Engineer: Which surface of the target does this nanobody cover? The target is a CDGSH-type zinc finger protein from Actinomycetes, possibly a single domain of it.

Target sequence: MTDDSAPEANSQTKPTTIKTVDNGPLQIKGAAQLVDHDGNSYDTGKTIFLCRCGESRNKPFCDGSHAKVGFVAGQRAAAAEQAQDA

Starting nanobody: QVQLQESGGGLVQAGGSLRLSCAASRSIDNFLGVNWYRQPPGMQRELVATIYMYGRTKYADSVKGRFTISRDRARNTVYLQMNSLKPEDTGVYYCNADVLDDDDPLPYDYWGQGTQVTVSS

This is the structural model for those sequences.
């Protein structure tokens, strides 16, 4: 009888994530190539922060403007509220 | 916490060059931008140059063409190359960074302690 209390059942090879940080940027972690319209790669670090508020002076990247303009976004994906089947 | 430590200041004759370094105590990958400010004697602190996290740079008009900001991600260091120095470039130069931590939408503002640059005629 296995009663799972362990939260570390997650995969060792995680997919790239794009997180909608509440009131802030899109946060990308994992292998990702950010390109412009012509396919040229941006020079990015291991974590990428993209503007979601539309006010960055340095699009597509976050420059902290979301905090200055009081950007509010706390939506959740509808699928995250679905019941889990055993 | 992030610590920023400036180095490379000193006394130099007009027309000379200096390279300032700003070493960060952790990875600069999360730095939204790194700024160099300067404070001339008896005056307010003023922005000199900025490098954004993906490499775009901006400069004050008074230093364009003479100063170059750059970075080395492997060394967690941002540089200010200052060429053709003038006496009016004299002041304390400060490194400043806006840092965004994972999952926290609020940027945190960090300052170094400053390094003196003196340009004599």
């Amino acid at each position: 009888m296995t009663d799972d209390s362990a939260p570390e059942a997650n995969s060792q090879t995680k997919p790239t994530t794009i997180k909608t940080v509440d009131n802030g940027p899109l946060q990308i972690k994992g292998a990702a190539q950010l390109v412009d319209h012509d396919g040229n790669s941006y020079d990015t670090g291991k974590t990428i922060f993209l503007c979601r508020c539309g006010e960055s002076r340095n699009k597509p990247f976050c420059d902290g403007s979301h905090a200055k303009v009081g950007f509010v976004a706390g939506q959740r994906a509808a699928a995250a509220e679905q019941a889990q089947d055993a | 916490q992030v610590q920023l430590q400036e180095s490379g200041g000193g006394l130099v004759q007009a027309g000379g060059s200096l390279r300032l370094s700003c070493a960060a105590s952790r990875s600069i990958d999360n730095f939204l931008g790194v700024n160099w400010y300067r404070q001339p004697p008896g005056m307010q602190r003023e922005l000199v140059a900025t490098i954004y996290m993906y490499g775009r740079t901006k400069y004050a008009d008074s230093v364009k063409g003479r100063f170059t900001i750059s970075r080395d991600r492997a060394r967690n260091t941002v540089y200010l190359q200052m060429n053709s120095l003038k006496p009016e470039d004299t002041g304390v130069y400060y490194c400043n960074a806006d840092v965004l931590d994972d999952d926290d939408p609020l940027p945190y503002d960090y300052w170094g302690q400053g390094t003196q640059v003196t340009v004599s005629s």

Analyst: It covers strands and loops around the target's Pro25, Phe49 and Phe61, bordered by Lys19 and Lys29 on the CDR3 side and Asn58 on the CDR2 side. Numbering runs sequentially along each chain, with no antibody scheme. All structures and effects on binding here are computed, not measured. Each variant is compared with the parent, the best design up to that point.

Engineer: What happens with leucine 100 to proline and aspartate 104 to valine, in the binder's CDR3?

Analyst: Predicted binding is reduced, and the variant has no reliable placement. In the parent, Leu100 rests against the target's Pro25 and Phe49, while Asp104 only grazes its Val21. Proline may spoil that hydrophobic fit or bend the loop, but the replacements can't be judged separately.

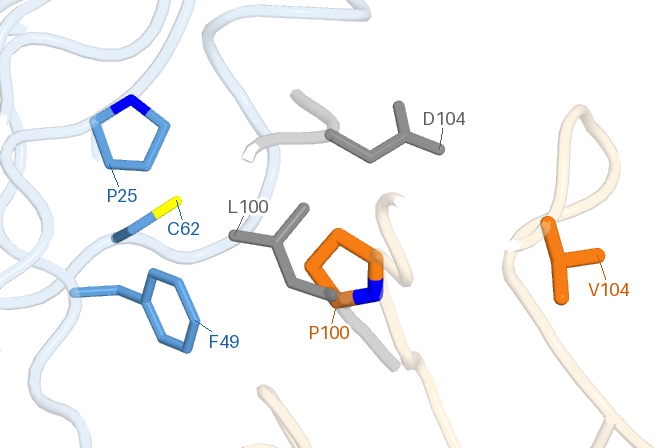
Leucine 100 to proline and aspartate 104 to valine, overlaid on the parent's pose, with old side chains gray, new ones orange and the target's Pro25, Phe49 and Cys62 blue. Only one of the repeated predictions is pictured each time, with dashes for its possible hydrogen bonds; the description keeps to bonds found in a majority of the models.

Engineer: And leucine 32 to isoleucine in CDR1, with aspartate 103 to isoleucine in CDR3?

Analyst: The modelled interface deteriorates, leaving the pose uncertain. The parent's Leu32 lies against the target's Asp63, and its Asp103 forms a salt bridge with Lys19 and hydrogen bonds to Gln27. Isoleucine's side chain can't make those polar contacts, which may contribute.

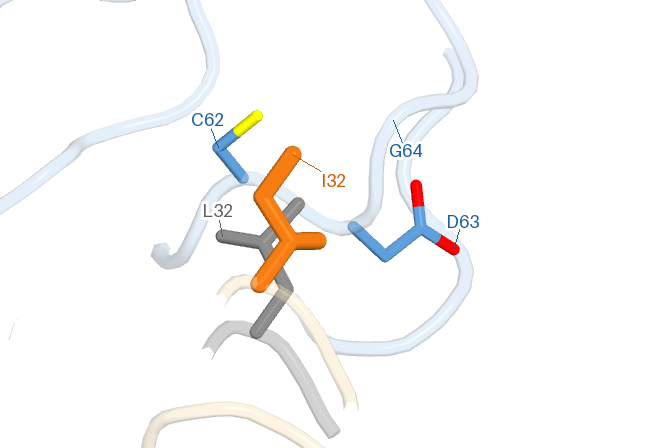
Leucine 32 to isoleucine, beside the target's Cys62, Asp63 and Gly64.

Engineer: How about tyrosine 52 to phenylalanine in CDR2, with aspartate 98 to valine in CDR3?

Analyst: Predicted binding is much stronger, and this becomes the parent. Tyr52 packs against the target's Asn58, whereas Phe52 also reaches Arg57 and Asp63. Asp98 has no consistent contact, and Val98 just brushes that Asp63. The binder's Met53 leaves the target's Phe49 and gains a backbone hydrogen bond to Asn58, while its Tyr54 bonds to the target backbone at Gly45 and Thr47. Shedding a hydroxyl may let CDR2 settle, and removing a negative charge near Asp63 may help too.

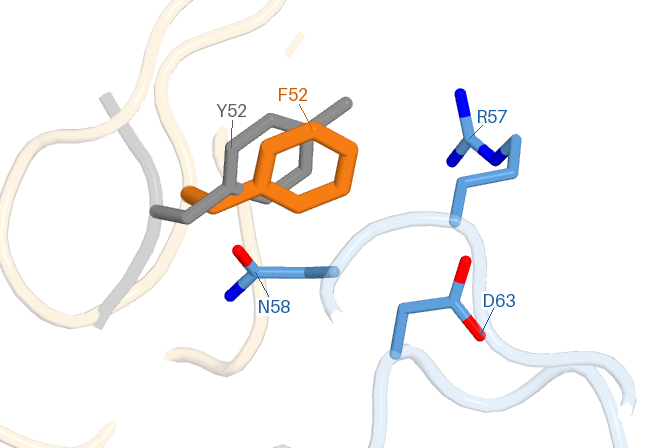
Tyrosine 52 to phenylalanine, with the target's Arg57, Asn58 and Asp63.

Engineer: What about phenylalanine 52 to leucine and tyrosine 54 to leucine, both in CDR2?

Analyst: The pair is disfavored by the calculation. Of Phe52's target partners, Leu52 keeps only Asn58. Leu54 still touches the target's Phe61, but swaps Thr44 for Tyr42 and lacks tyrosine's hydrogen bonds. The binder's Lys58 also comes close to the target's Arg57, so like charges may add to the cost.

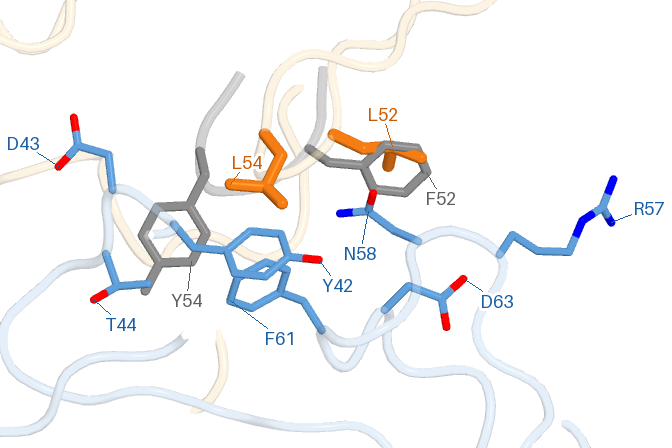
Leucine replacements at 52 and 54, with the target's Tyr42, Arg57, Asn58 and Phe61.

Engineer: And leucine 32 to arginine, with aspartate 102 to asparagine in CDR3?

Analyst: The modelled interface deteriorates sharply. Arg32 keeps leucine's packing on the target's Phe49 and Asp63, and adds a hydrogen bond to the Cys62 backbone. Asn102 contacts the target's Gln27 and Phe49 but gives up aspartate's salt bridge with Lys29. The hydrogen bonds from the binder's Met53 and Tyr54 vanish as well, and these losses seem to outweigh the gains.

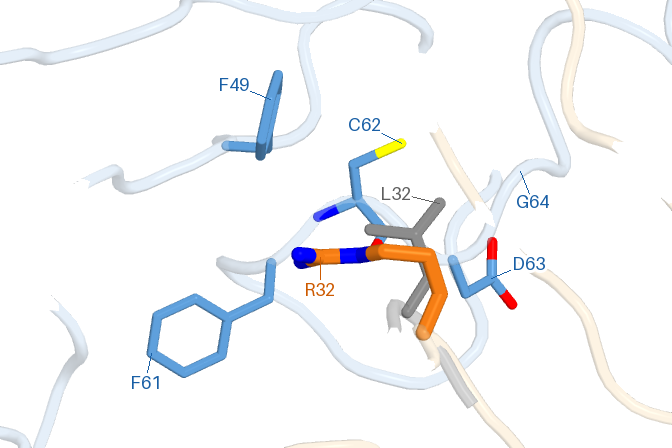
Leucine 32 to arginine, near the target's Phe49, Cys62 and Asp63.

Engineer: How does leucine 100 to glycine fare with aspartate 103 to tyrosine?

Analyst: Predicted binding is far weaker, with no dependable pose. Glycine removes the side chain covering the target's Pro25 and Phe49, and tyrosine puts a bulky ring where aspartate meets its Lys19 and Gln27. Either could unseat CDR3.

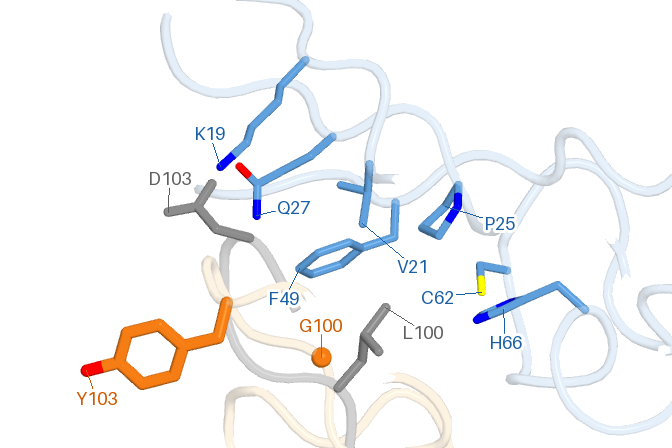
Leucine 100 to glycine and aspartate 103 to tyrosine, with the target's Lys19, Pro25, Gln27 and Phe49.

Engineer: What about leucine 32 to tryptophan, with phenylalanine 52 back to tyrosine?

Analyst: This variant is strongly disfavored by the calculation, and its placement is unclear. The parent's Leu32 and Phe52 both pack against the target's Asp63, so enlarging both may crowd that spot.

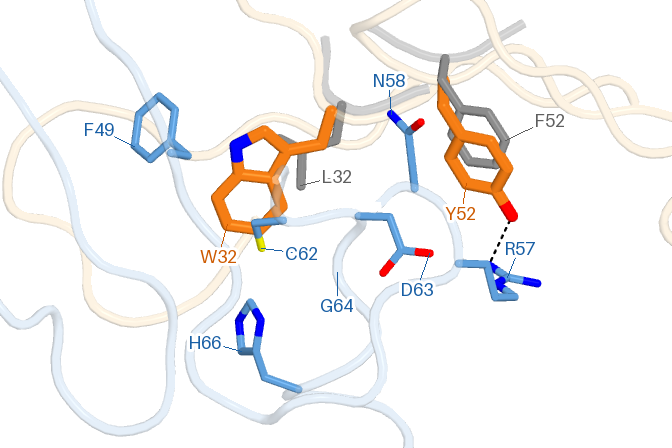
Leucine 32 to tryptophan and phenylalanine 52 to tyrosine, around the target's Phe49, Arg57, Asn58 and Asp63.

Engineer: And methionine 53 to valine, in CDR2?

Analyst: The modelled interface improves, so this is the new parent. Val53 keeps methionine's backbone hydrogen bond to the target's Asn58 and adds packing on Phe61, while the binder's Leu32 now reaches the target's Cys62. A short, branched side chain probably sits more snugly here than flexible methionine.

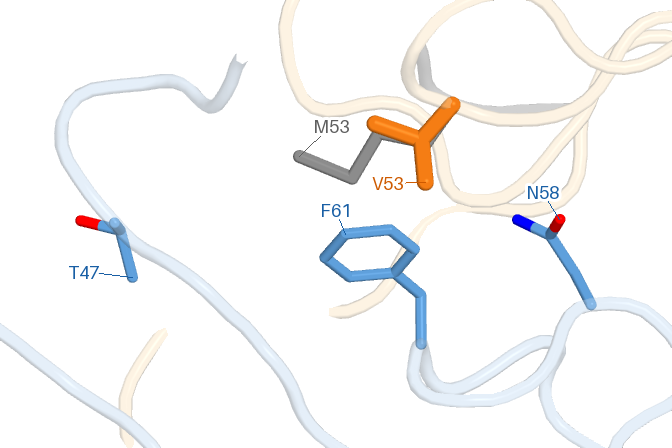
Methionine 53 to valine, with the target's Thr47, Asn58 and Phe61.

Engineer: What comes of tyrosine 54 to asparagine, with proline 105 to leucine in CDR3?

Analyst: Predicted binding is greatly reduced, and no trustworthy pose emerges. The parent's Tyr54 contacts the target's Thr44, Gly45 and Phe61. Its Pro105 rests on the target's Val21 and Asp22, with a backbone hydrogen bond to His66. Losing proline's rigidity could loosen CDR3, but the blame can't be assigned.

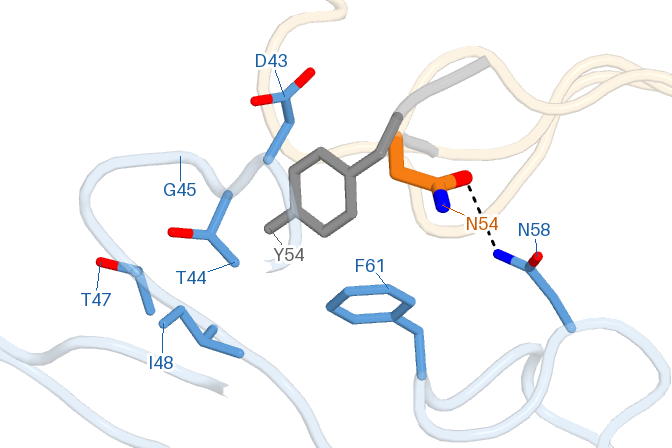
Tyrosine 54 to asparagine, near the target's Thr44, Gly45 and Phe61.

Engineer: And aspartate 103 to asparagine alone?

Analyst: Predicted binding is weaker. Asn103 keeps the hydrogen bonds to the target's Gln27, but the salt bridge with Lys19 becomes a neutral hydrogen bond. An amide may suit this spot less well than a carboxylate, though that needn't mean charge is essential.

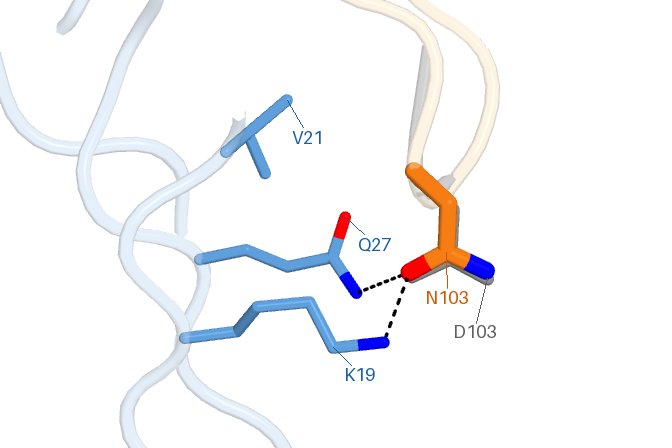
Aspartate 103 to asparagine, facing the target's Lys19, Val21 and Gln27.

Engineer: How about tyrosine 54 to aspartate, with aspartate 104 to serine?

Analyst: The calculation disfavors it. Asp54 stays on the target's Phe61 and bonds to Asn58, but leaves Thr44 and Gly45. Ser104, like aspartate, hardly meets the target's Val21. The binder's Val53 loses its backbone hydrogen bond, and a new salt bridge from framework Arg73 to the target's Asp43 apparently doesn't compensate.

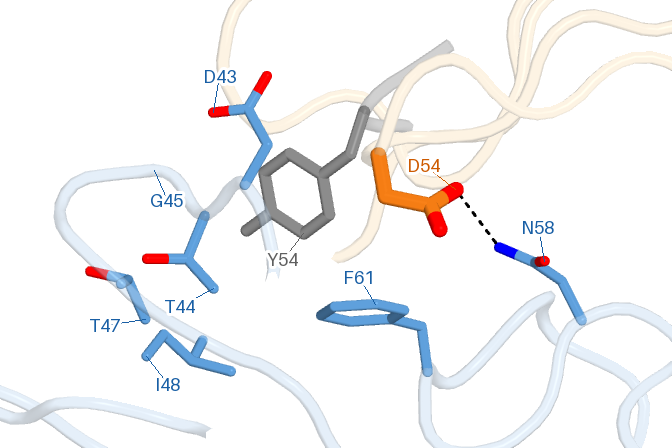
Tyrosine 54 to aspartate, with the target's Thr44, Gly45, Asn58 and Phe61.

Engineer: What about lysine 58 to glutamate in CDR2, with aspartate 101 to tyrosine in CDR3?

Analyst: Predicted binding is improved, and both replacements pass into the parent. The binder's Lys58 only skirts the target's Arg57, whereas Glu58 forms a salt bridge with it, and the binder's Arg56 gains a hydrogen bond to that residue's backbone. Tyr101, like aspartate, has only glancing contact with the target's Gln27 and Phe49. The charge reversal is a plausible explanation, but neither replacement is tested alone.

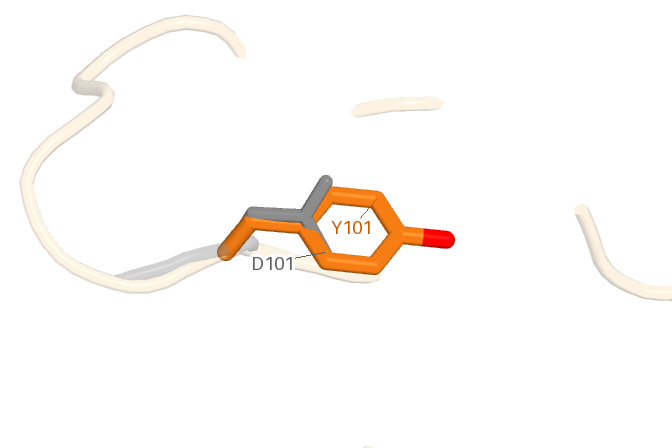
Aspartate 101 to tyrosine, with no target residue near enough to draw.

Engineer: And tyrosine 54 to glycine?

Analyst: Predicted binding is essentially unchanged, and the parent keeps tyrosine. Gly54 gives up the packing on the target's Thr44 and Phe61 and the hydrogen bond to Gly45. Meanwhile the binder's Asn30 gains hydrogen bonds to the target backbone at Lys46 and Thr47, perhaps offsetting the loss. The ring looks dispensable, so its removal alone may not explain the earlier setbacks involving this position.

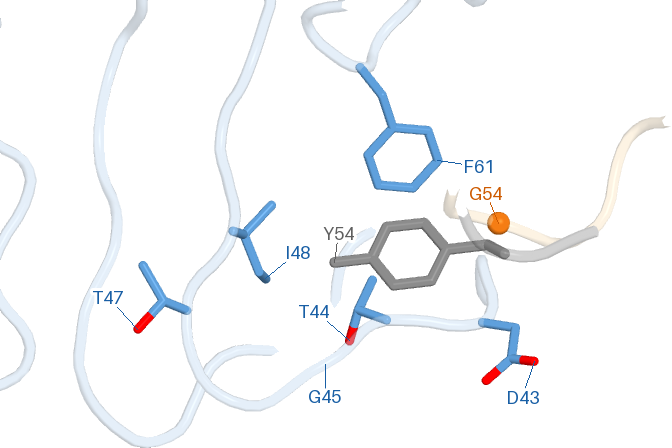
Tyrosine 54 to glycine, near the target's Thr44, Gly45, Thr47 and Phe61.

Engineer: What does phenylalanine 52 to threonine do?

Analyst: The modelled interface deteriorates badly. Thr52 touches and hydrogen bonds to the target's Asn58, but no longer reaches its Arg57 or Asp63. The binder's Tyr54 and Arg56 also lose their bonds to the target backbone. The broad ring probably supports the seating of CDR2 in a way a small polar side chain cannot.

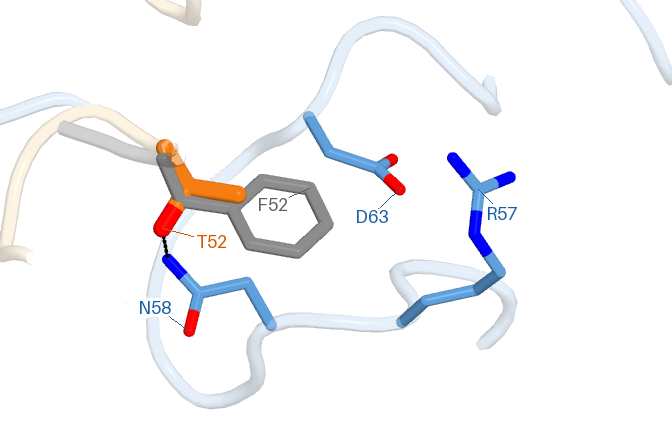
Phenylalanine 52 to threonine, with the target's Arg57, Asn58 and Asp63.

Engineer: And aspartate 103 to glutamine?

Analyst: Predicted binding is reduced. Gln103 loses aspartate's salt bridge and hydrogen bonds, and merely brushes the target's Lys19 and Gln27, although the binder's Asp102 picks up a bond to Gln27. The longer side chain may not fit the spacing.

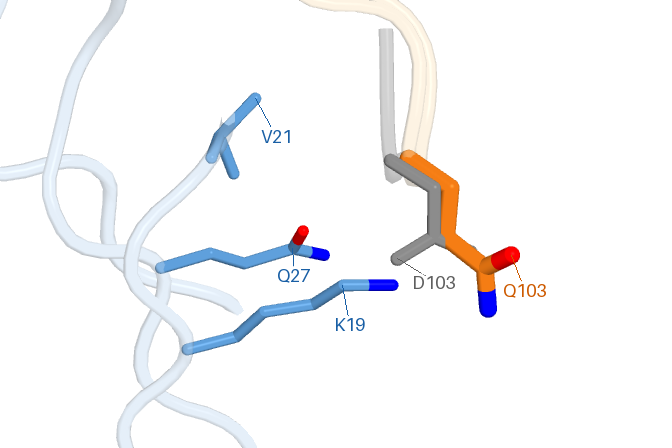
Aspartate 103 to glutamine, beside the target's Lys19, Val21 and Gln27.

Engineer: How about leucine 32 to glutamate, with proline 105 to glycine?

Analyst: This combination is disfavored by the calculation. Glu32 has only faint contact with the target's Cys62 and Asp63, where leucine packs, and Asp63 may repel it. Gly105 keeps the backbone hydrogen bond to the target's His66 but loses proline's packing on Val21 and Asp22. The binder's Leu100 also slips off the target's Pro25.

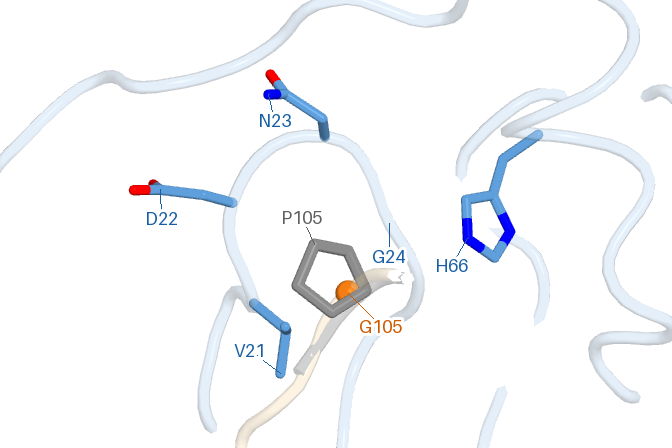
Proline 105 to glycine, with the target's Val21, Asp22 and His66.

Engineer: And aspartate 103 to serine?

Analyst: Predicted binding stays about the same, and the parent keeps aspartate. Ser103 replaces the salt bridge to the target's Lys19 with a hydrogen bond and retains the backbone bond to Gln27. So a short polar side chain seems sufficient even without charge. The contacts don't explain why serine is tolerated and asparagine isn't.

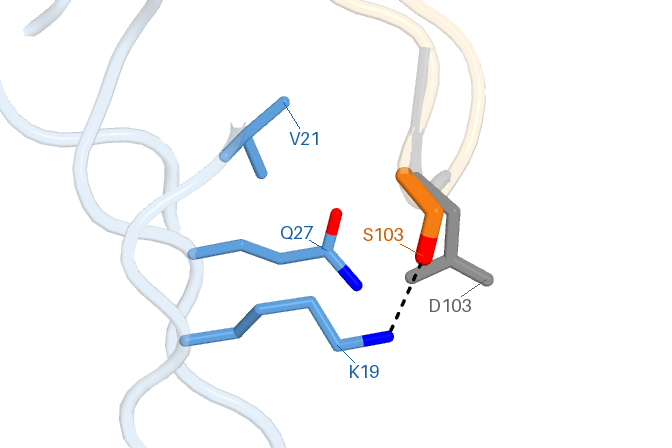
Aspartate 103 to serine, facing the target's Lys19, Val21 and Gln27.

Engineer: What about valine 98 to glycine?

Analyst: Predicted binding is weaker. Val98 only grazes the target's Asp63, and Gly98 has no lasting contact. So small a difference explains little, but valine may help hold CDR3 in shape.

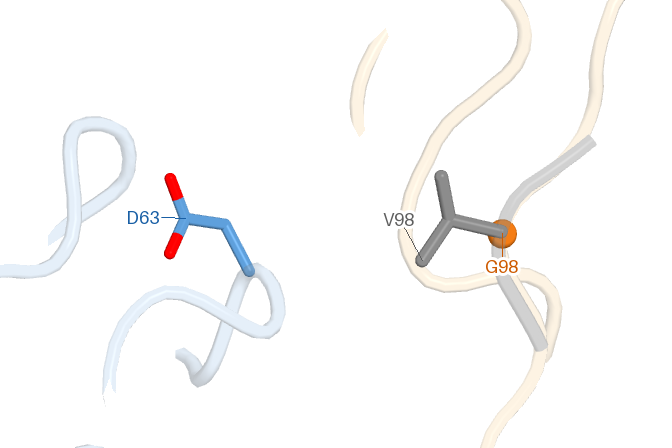
Valine 98 to glycine, near the target's Asp63.

Engineer: And leucine 32 to asparagine?

Analyst: The modelled interface deteriorates. Leucine's packing on the target's Cys62 and Asp63 gives way to light contact with Phe49 and Cys62. The binder's Leu100 shifts from the target's Pro25 to Cys62, and its Pro105 leaves Asp22. Leucine's nonpolar shape probably both fills this spot and helps position CDR3.

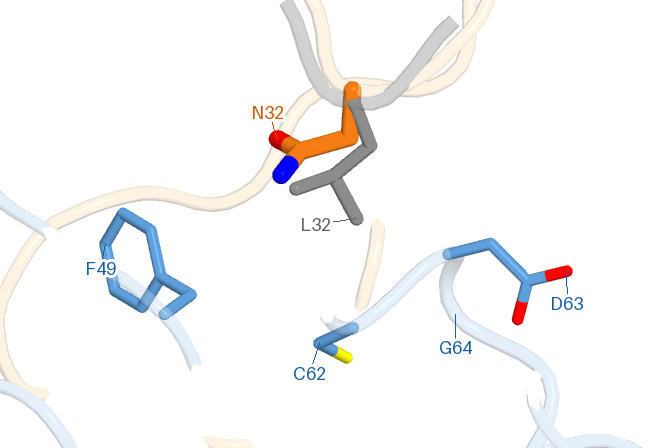
Leucine 32 to asparagine, with the target's Phe49, Cys62 and Asp63.

Engineer: Which design comes out best overall?

Analyst: The one carrying Phe52, Val53, Glu58, Val98 and Tyr101. Its predicted binding is far stronger than the starting nanobody's, and its modelled interface is confident.

Final sequence: QVQLQESGGGLVQAGGSLRLSCAASRSIDNFLGVNWYRQPPGMQRELVATIFVYGRTEYADSVKGRFTISRDRARNTVYLQMNSLKPEDTGVYYCNAVVLYDDDPLPYDYWGQGTQVTVSS

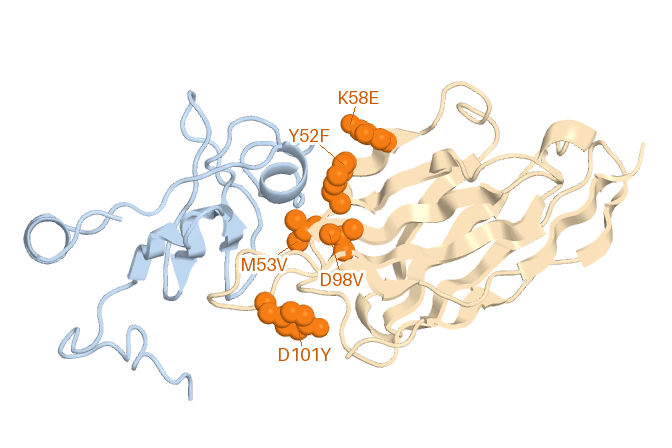
The whole final complex, target pale blue and binder pale orange, with side chains that differ from the start as orange spheres.

Engineer: So what does this target want from a binder?

Analyst: The predictions favor close nonpolar packing with well-placed polar partners around it. Single replacements support phenylalanine at binder position 52, across the target's Arg57, Asn58 and Asp63, and leucine at 32, against its Cys62 and Asp63. They also support valine at 53 and 98. Position 103 suits aspartate or serine facing the target's Lys19 and Gln27, while 54 accepts tyrosine or glycine.

The evidence is less direct, coming from paired replacements, for Leu100 on the target's Pro25 and Phe49, Pro105 on its Val21, and acidic side chains at 58 and 102 opposite its Arg57 and Lys29. The predictions argue against shrinking 52, putting a polar side chain at 32, stripping 98 to glycine, or placing an amide at 103.